Recognition of a HigA family antidote protein by a nanobody

The target was a bacterial addiction module antidote protein of the HigA family, and the binder was a nanobody (VHH) of 126 residues.

Target sequence: MARNENRRPPVHPGEILKHDFLEELEVTPYRLAKDIHVPTNRITGIVNETRAITADTALRLGRYFGTSAEMWLNLQSDYELELVRRQHGSDIDKIAAFG

Starting design: EVQLVESGGGLVQAGDSLRLSCTASGRTSSIYLMAWFRQAPGKEREFVSVILNGGVVLDYADSVRGRFSISADSAKNTVYLQMNSLKPEDTAVYYCAVRLKGRLLLFGREKVYDHWGQGTQVTVSS

The predicted pose of the binder on its target:
């Protein structure tokens, strides 16, 4: 019995940054990168979902947008776990628990 | 319309644990965020924790970080708040709130939430 109505790709934190923050505040990736003192390609990589959010970026985003850094890292961790579960979940489930 | 029912409150002693539940019913497909707030006597309602509908934990208030943990059971349209190492200052009415599809901006502010439960009392004696 399938309860999964939305089997969309795992949500990359860049999707959240793009839609929930940048678009809502009308802030370009260029302006964000300038304002938090990082190279523009760091921000565009995250927005285009080719680059992970690191602790350094999470702290800068938290300071800039008034969130915690932990919010950004939780989004990143959840994305990575979900991606692996979809790709390798059945193999991982075969691992016997220690003891 | 969305209805929210909290449960699990009670009287406990400092150091104890308690688990709150909030079940959503009605037009739940539009829920974007589920959050916990609390209001101590004579104080303003304050943010406690928030989760994306789908189970991603977003944040905690600093006063509860490390002690409280929010989680969700999507199959039951239910969110939980596990409260460990309770202190007298955690005494409050705890409210569940939802924000319908929209955005994450200002998720710590009560005014951005569209529907609220009636609350469940948590009392922590010293």
């Amino acid at each position: 019995m399938a309860r999964n109505e939305n089997r969309r790709p795992p949500v990359h934190p860049g999707e959240i940054l793009k839609h929930d923050f940048l678009e809502e505040l009308e802030v370009t990736p260029y302006r964000l990168a300038k304002d938090i003192h990082v190279p523009t390609n760091r921000i565009t990589g995250i927005v285009n979902e080719t680059r992970a959010i690191t602790a350094d970026t999470a702290l800068r985003l938290g300071r800039y947008f008034g969130t915690s850094a932990e919010m950004w890292l939780n989004l990143q961790s959840d994305y990575e776990l979900e991606l692996v579960r979809r790709q390798h979940g059945s193999d991982i489930d075969k691992i016997a628990a220690f003891g | 319309e969305v209805q929210l029912v909290e449960s699990g409150g009670g009287l406990v002693q400092a150091g104890d644990s308690l688990r709150l539940s909030c079940t959503a019913s009605g037009r739940t497909s539009s829920i974007y965020l589920m959050a916990w707030f609390r209001q101590a006597p004579g104080k303003e309602r304050e943010f406690v924790s928030v989760i994306l509908n789908g189970g991603v934990v977003l944040d905690y208030a600093d006063s509860v970080r490390g002690r409280f943990s929010i989680s969700a059971d999507s199959a039951k349209n239910t969110v939980y708040l596990q409260m460990n190492s309770l202190k007298p200052e955690d005494t409050a009415v705890y409210y569940c709130a939802v924000r319908l599809k929209g955005r994450l901006l200002l998720f710590g502010r009560e005014k951005v939430y569209d529907h609220w439960g009636q609350g469940t009392q948590v009392t922590v004696s010293s």

The binding changes described here came from a computational assessment of each variant's interface, so structures and outcomes alike were predicted, not measured. Residues are numbered sequentially along each chain, not by an antibody convention.

The starting design touched the target with all three binding loops. In CDR1, Tyr32 formed a hydrogen bond to target Asp20. In CDR2, Val56 rested against target Asp78, Leu58 lay across target Met71 and Leu75, and Asp59 hydrogen-bonded to target Ser68. In CDR3, Arg103 made a salt bridge with target Glu24, while Leu104 met target Asp20 and Phe21, with a backbone hydrogen bond to the aspartate. Binder Leu105 covered target Phe21, Glu24 and Leu25, and binder Phe107 leaned on target Met71. Each mutant was made from and compared with the best design up to that point, called the reference.

1. Arginine in place of Gly55, in CDR2, was predicted to improve binding. The glycine had no steady partner, whereas the arginine formed a salt bridge with Asp78 on a target helix. The nanobody shifted, bringing its Val56 against target Asn74 and breaking the hydrogen bond from its Asp59 to target Ser68. The new charge pair probably outweighed that loss, and this mutant became the reference.

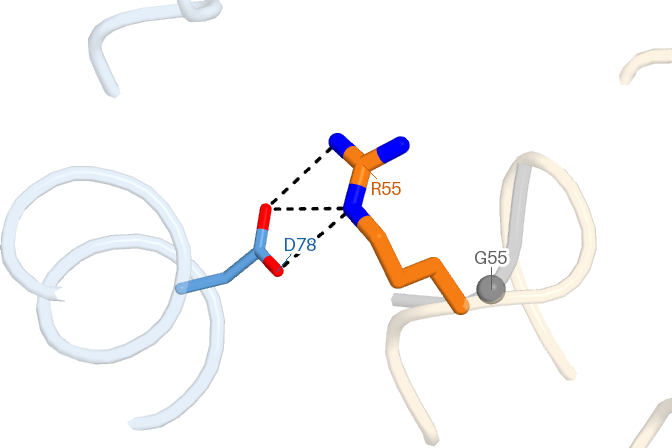
Arginine in place of Gly55 beside target Asp78, with the old side chain in gray, the new one in orange and the target in blue. Each close-up shows one of several predicted models, with close polar atoms joined by dashes; the text counts only contacts that most of the models share.

2. With asparagine in place of Leu52, in CDR2, the modelled interaction got much weaker. The leucine had only grazed target Leu75, yet the mutant could not be placed reliably on the target. So slight a contact does not explain the loss, although the leucine may have helped shape the loop. Leu52 was retained.

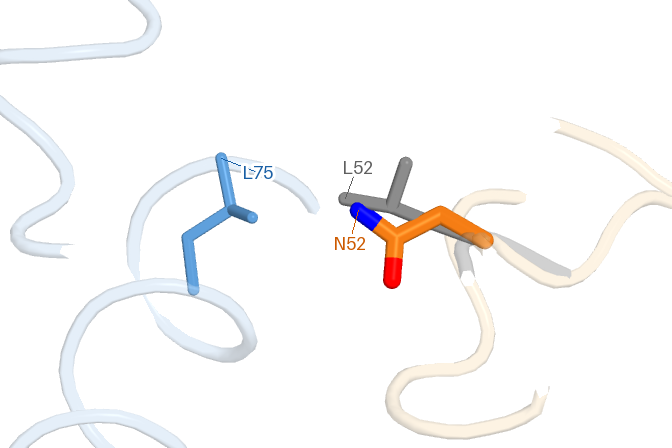
Asparagine in place of Leu52, overlaid on the reference pose, with target Leu75.

3. Phenylalanine in place of Arg55 was predicted to weaken binding. The salt bridge to target Asp78 disappeared, and the ring merely brushed that residue and target Arg3 and Asn6. Binder Asp59 regained its hydrogen bond to target Ser68, evidently without making up the difference. Charge, more than bulk, seemed to be the value of the arginine, which stayed.

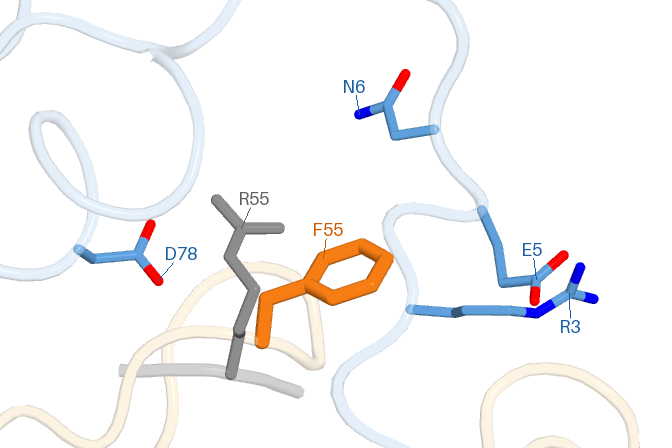
Phenylalanine in place of Arg55, with target Arg3, Glu5, Asn6 and Asp78.

4. Asparagine in place of Leu104, in CDR3, was predicted to impair binding. The leucine had nestled against target Ile16 and Asp20 and made a backbone hydrogen bond to the latter. No dependable arrangement emerged for the mutant, which was set aside. Since the two side chains are of broadly similar size, the result suggested a need for nonpolar surface here.

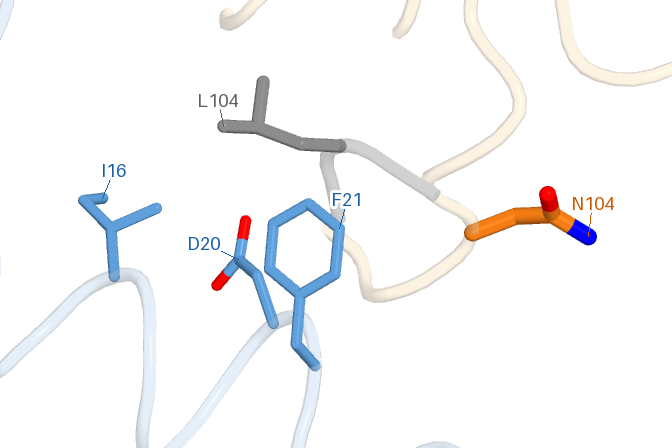
Asparagine in place of Leu104, overlaid on the reference pose, with target Ile16, Asp20 and Phe21.

5. The modelled interaction got weaker with glutamine in place of Leu58, in CDR2. Where the leucine had covered target Met71 and Leu75, the glutamine scarcely reached Met71, and the nanobody sat differently. A polar amide was presumably a poor match for these two hydrophobic residues, and the reference was unchanged.

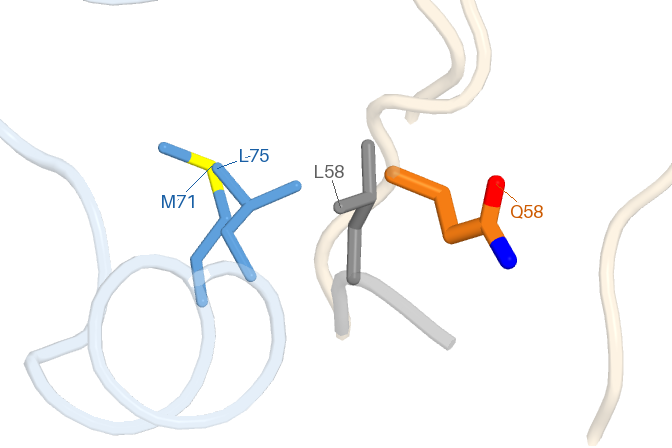
Glutamine in place of Leu58, with target Met71 and Leu75.

6. Alanine in place of Leu105, in CDR3, was predicted to weaken binding. Close contact with target Phe21 and Leu25 gave way to glancing contact with target Asp20 and Glu24. The binder shifted, and its Arg103 came against target His19. A methyl group was probably too short to reach the hydrophobic patch, and the mutant was dropped.

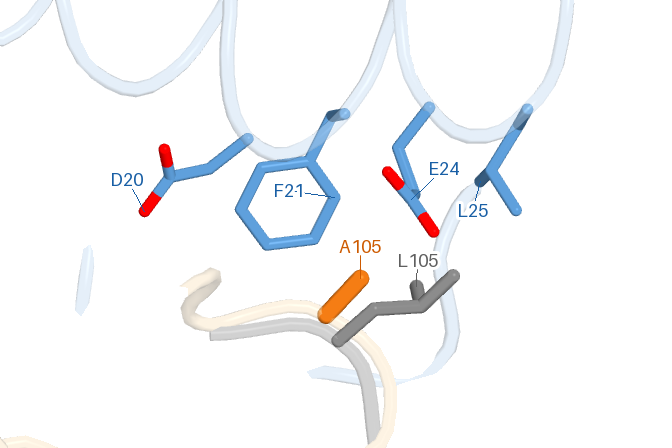
Alanine in place of Leu105, with target Asp20, Phe21, Glu24 and Leu25.

7. Tyrosine in place of Leu58 left predicted binding about the same. The nanobody adopted a different pose, with the ring against target Asn74 instead of the leucine's partners, Met71 and Leu75. Unlike glutamine, tyrosine apparently found enough alternative packing to compensate. The reference kept its leucine.

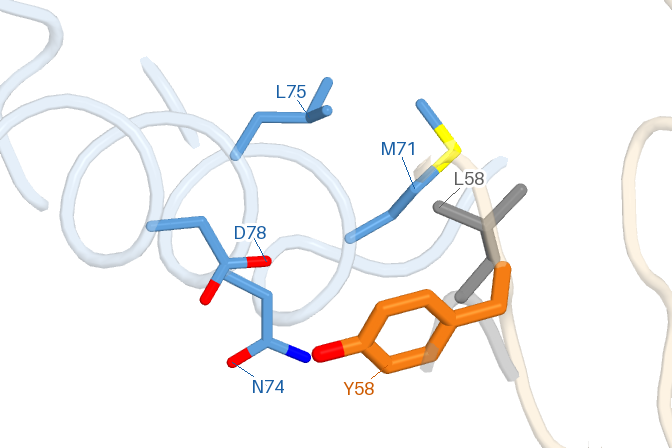
Tyrosine in place of Leu58, with target Met71, Asn74, Leu75 and Asp78.

8. Threonine in place of Arg103, together with tryptophan in place of Leu105, was predicted to strengthen binding greatly. The threonine exchanged the salt bridge to target Glu24 for close contact with target Asp20 and Glu24. The tryptophan kept the leucine's partners, target Phe21 and Leu25, and added Glu24 and Phe65. As the pose shifted, binder Leu104 also reached target Met71. Fuller coverage of the hydrophobic patch was a plausible cause, but neither substitution was tested alone. Both entered the reference.

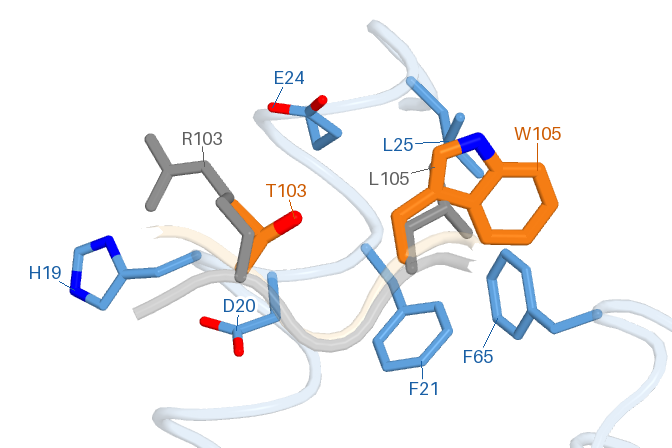
Threonine in place of Arg103 and tryptophan in place of Leu105, with target His19, Asp20, Phe21, Glu24, Leu25 and Phe65.

9. With leucine in place of Gly108, in CDR3, the modelled interaction got weaker. The glycine had made no lasting contact, and the leucine only skimmed Gly66 in a target loop. The binder moved, and its Thr103 came away from target Glu24. In this setting the added bulk seemed to disturb more than it supplied, and the mutant was not kept.

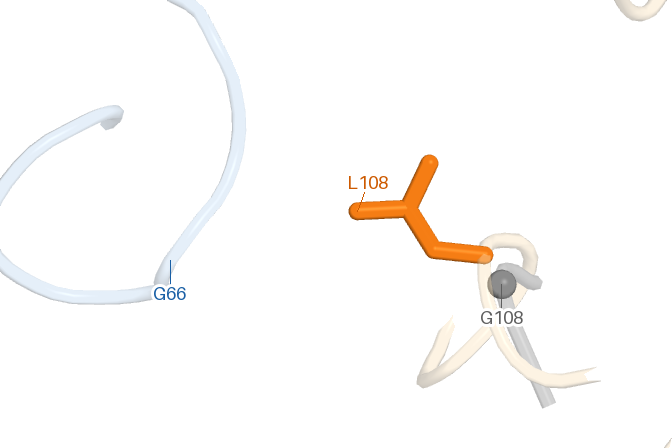
Leucine in place of Gly108, with target Gly66.

10. Threonine in place of Val56, in CDR2, was predicted to impair binding. It preserved the valine's contacts with target Asn74, Leu75 and Asp78 and even added a hydrogen bond to Asp78, but binder Leu104 lost touch with target Met71. That loss, or the cost of stripping water from a hydroxyl, may have exceeded the worth of the new bond. Val56 remained.

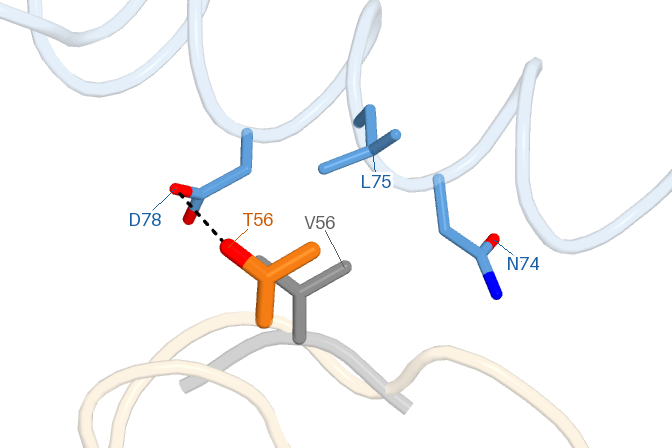
Threonine in place of Val56, with target Asn74, Leu75 and Asp78.

11. Isoleucine in place of Tyr32, in CDR1, was predicted to weaken binding severely. The tyrosine had both leaned on target Asp20 and hydrogen-bonded to it, whereas the mutant's position on the target was uncertain. Isoleucine lacks the reach of the ring and has no side-chain donor for a carboxylate, and either might have mattered. The tyrosine stayed.

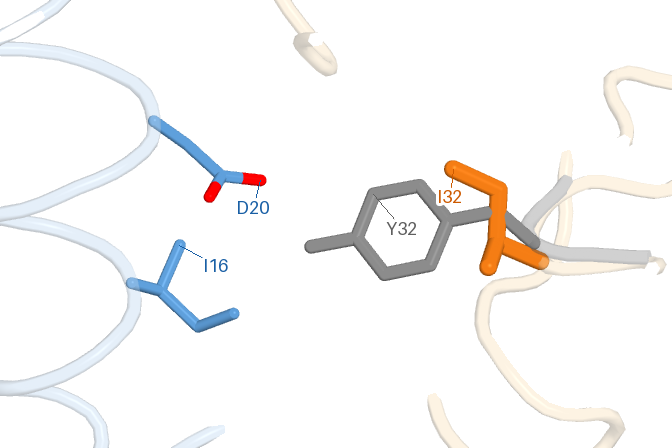
Isoleucine in place of Tyr32, overlaid on the reference pose, with target Ile16 and Asp20.

12. Serine in place of Gly102, in CDR3, made the modelled interaction much weaker. The glycine had only lightly touched target Asp20, and the mutant gave no trustworthy pose, so contacts offered little explanation. The loop may have needed the small size or backbone freedom of glycine, which was retained.

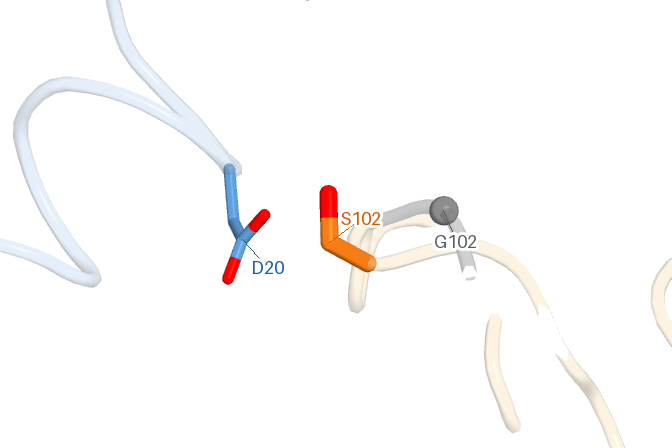
Serine in place of Gly102, with target Asp20.

13. Serine in place of Tyr32 was predicted to impair binding greatly. The hydrogen bond and packing with target Asp20 vanished, and the serine found no steady partner. In the shifted pose, binder Arg55 settled against target Asp78, but Thr103 left target Asp20 and Leu104 left target Phe21 and Met71. Taken with the isoleucine result, this suggested that the site needed a hydroxyl held out on a long, rigid ring. The mutant was discarded.

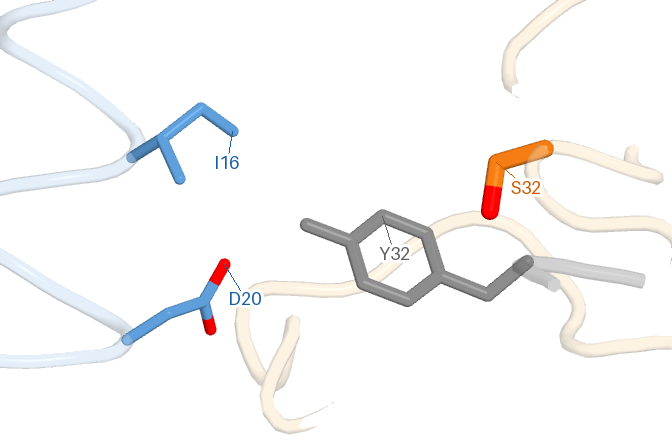
Serine in place of Tyr32, with target Ile16 and Asp20.

14. With tyrosine in place of Phe107, in CDR3, the modelled interaction got stronger. The ring stayed on target Met71 and also met target Thr67. Elsewhere in the binder, Leu58 gained a backbone hydrogen bond to target Asn74, Asp59 bonded again to target Ser68, and framework Arg65 came against target Glu70. In exchange, binder Val56 left target Asn74 and Leu75, and binder Val57 lost a backbone hydrogen bond to that asparagine. The benefit may have lain partly in this wider resettling, and the mutant became the reference.

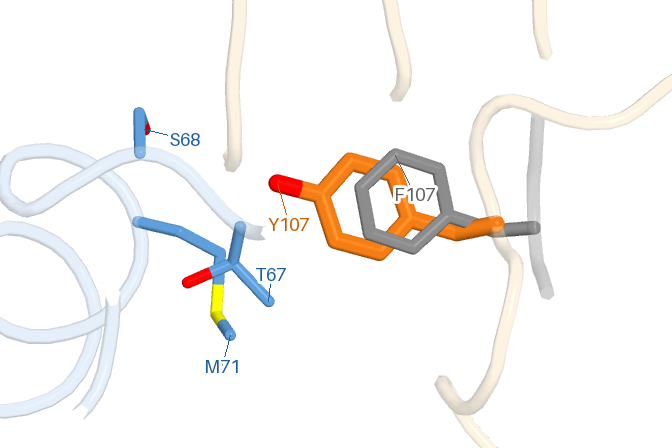
Tyrosine in place of Phe107, with target Thr67, Ser68 and Met71.

15. Glutamate in place of Ser29, combined with valine in place of Leu104, was predicted to weaken binding. Position 29, in CDR1, had no steady target contact before or after. The valine kept the backbone hydrogen bond to target Asp20 and the contacts with Ile16, Asp20 and Phe21, but fell short of target Met71, while binder Trp105 lost target Glu24. The shorter side chain was a likely contributor, though the glutamate's effect could not be separated. Neither substitution was kept.

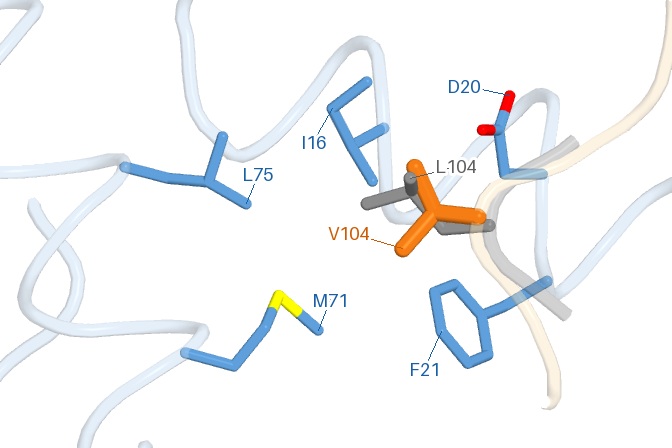
Valine in place of Leu104, with target Ile16, Asp20, Phe21, Met71 and Leu75.

16. Tyrosine in place of Ile31, in CDR1, made the modelled interaction far weaker. Neither residue engaged the target steadily, so the contacts did not explain the result. An indirect effect on the loop carrying binder Tyr32 was possible. Ile31 was retained.

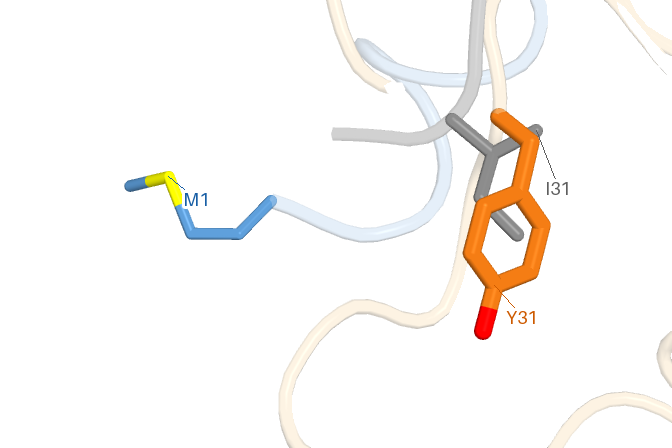
Tyrosine in place of Ile31, with target Met1.

17. Phenylalanine in place of Leu104 was predicted to impair binding severely. The ring met the same target residues, Ile16, Asp20, Phe21 and Met71, but the backbone hydrogen bond to Asp20 was lost. Binder Tyr107 also left target Thr67, although binder Val56 regained target Leu75 and binder Val57 its backbone bond to target Asn74. The larger side chain may have pushed CDR3 out of position, and the leucine stayed.

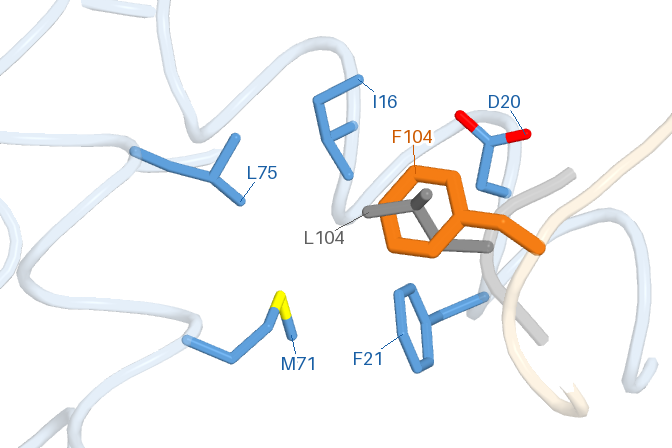
Phenylalanine in place of Leu104, with target Ile16, Asp20, Phe21, Met71 and Leu75.

18. Serine in place of Asn53, in CDR2, left the modelled interaction essentially unchanged. The asparagine had no regular partner, and the serine only brushed target Met1. Exchanging one small polar residue for another seemed to matter little at this margin of the interface, and the reference stood.

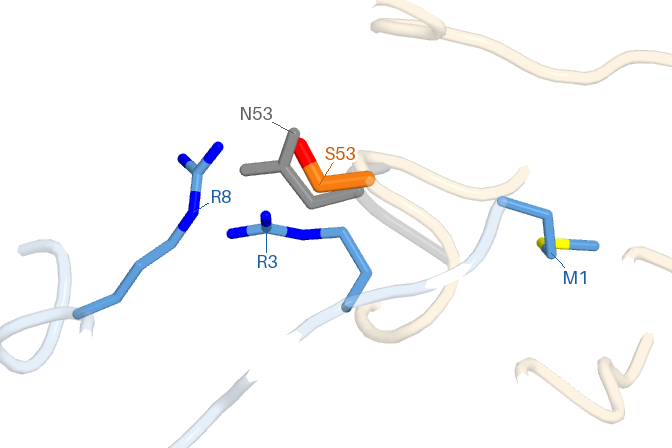
Serine in place of Asn53, with target Met1, Arg3 and Arg8.

19. Leucine in place of Gly108, now beside Tyr107, was predicted to improve binding. As in mutant 9, it merely grazed target Gly66 where glycine had made no steady contact. This time, however, binder Lys101 gained a salt bridge with target Glu24, and binder Thr103 a hydrogen bond to the backbone of target Asp20. The two references differed only at position 107, so the tyrosine probably changed how the loop accommodated the leucine. The substitution was kept.

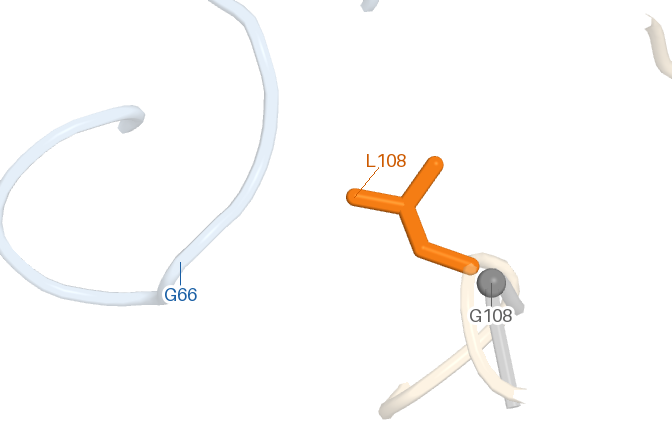
Leucine in place of Gly108, with target Gly66.

Mutant 19 was the best design overall, with a confidently modelled interface and much stronger predicted binding than the start. It carried arginine in place of Gly55, threonine in place of Arg103, tryptophan in place of Leu105, tyrosine in place of Phe107 and leucine in place of Gly108.

Final design: EVQLVESGGGLVQAGDSLRLSCTASGRTSSIYLMAWFRQAPGKEREFVSVILNGRVVLDYADSVRGRFSISADSAKNTVYLQMNSLKPEDTAVYYCAVRLKGTLWLYLREKVYDHWGQGTQVTVSS

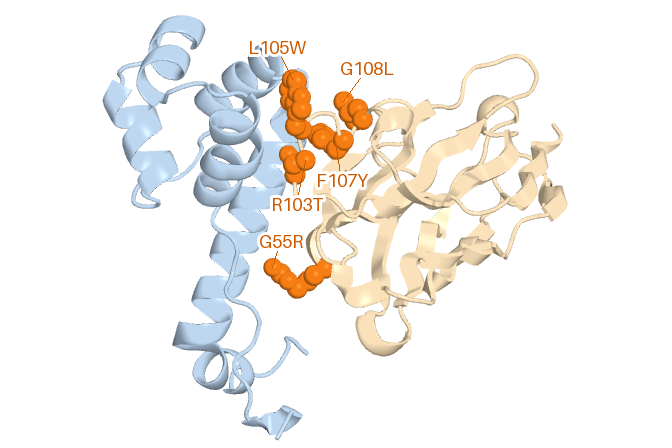
The whole final complex, with the target in pale blue, the binder in pale orange and the side chains that differ from the start as orange spheres.

Against this target, the predictions favored fitted hydrophobic side chains, with polar partners for the nearby acidic residues. Binder position 104 was best served by leucine, which spanned target Ile16, Phe21 and Met71 while keeping the backbone bond to Asp20. Tryptophan at 105, introduced with threonine at 103, covered target Phe21, Leu25 and Phe65. Tyrosine at 107 and leucine at 58 met target Met71, with tyrosine tolerated at 58. Around this core, the predictions favored tyrosine at 32 for target Asp20, and a positive charge at 55 and nonpolar valine at 56 for target Asp78. Binder Asp59 and Lys101 supplied further links to target Ser68 and Glu24.

The predictions disfavored polar amides in place of the binder's leucines at 52, 58 and 104, an aromatic ring at 55 or 104, a very short side chain at 105, and loss of Tyr32. They also argued for preserving binder Ile31, Leu52 and Gly102, however little these touched the target. Leucine at 108 was favored only alongside tyrosine at 107, so the predicted worth of a substitution could depend on its neighbor.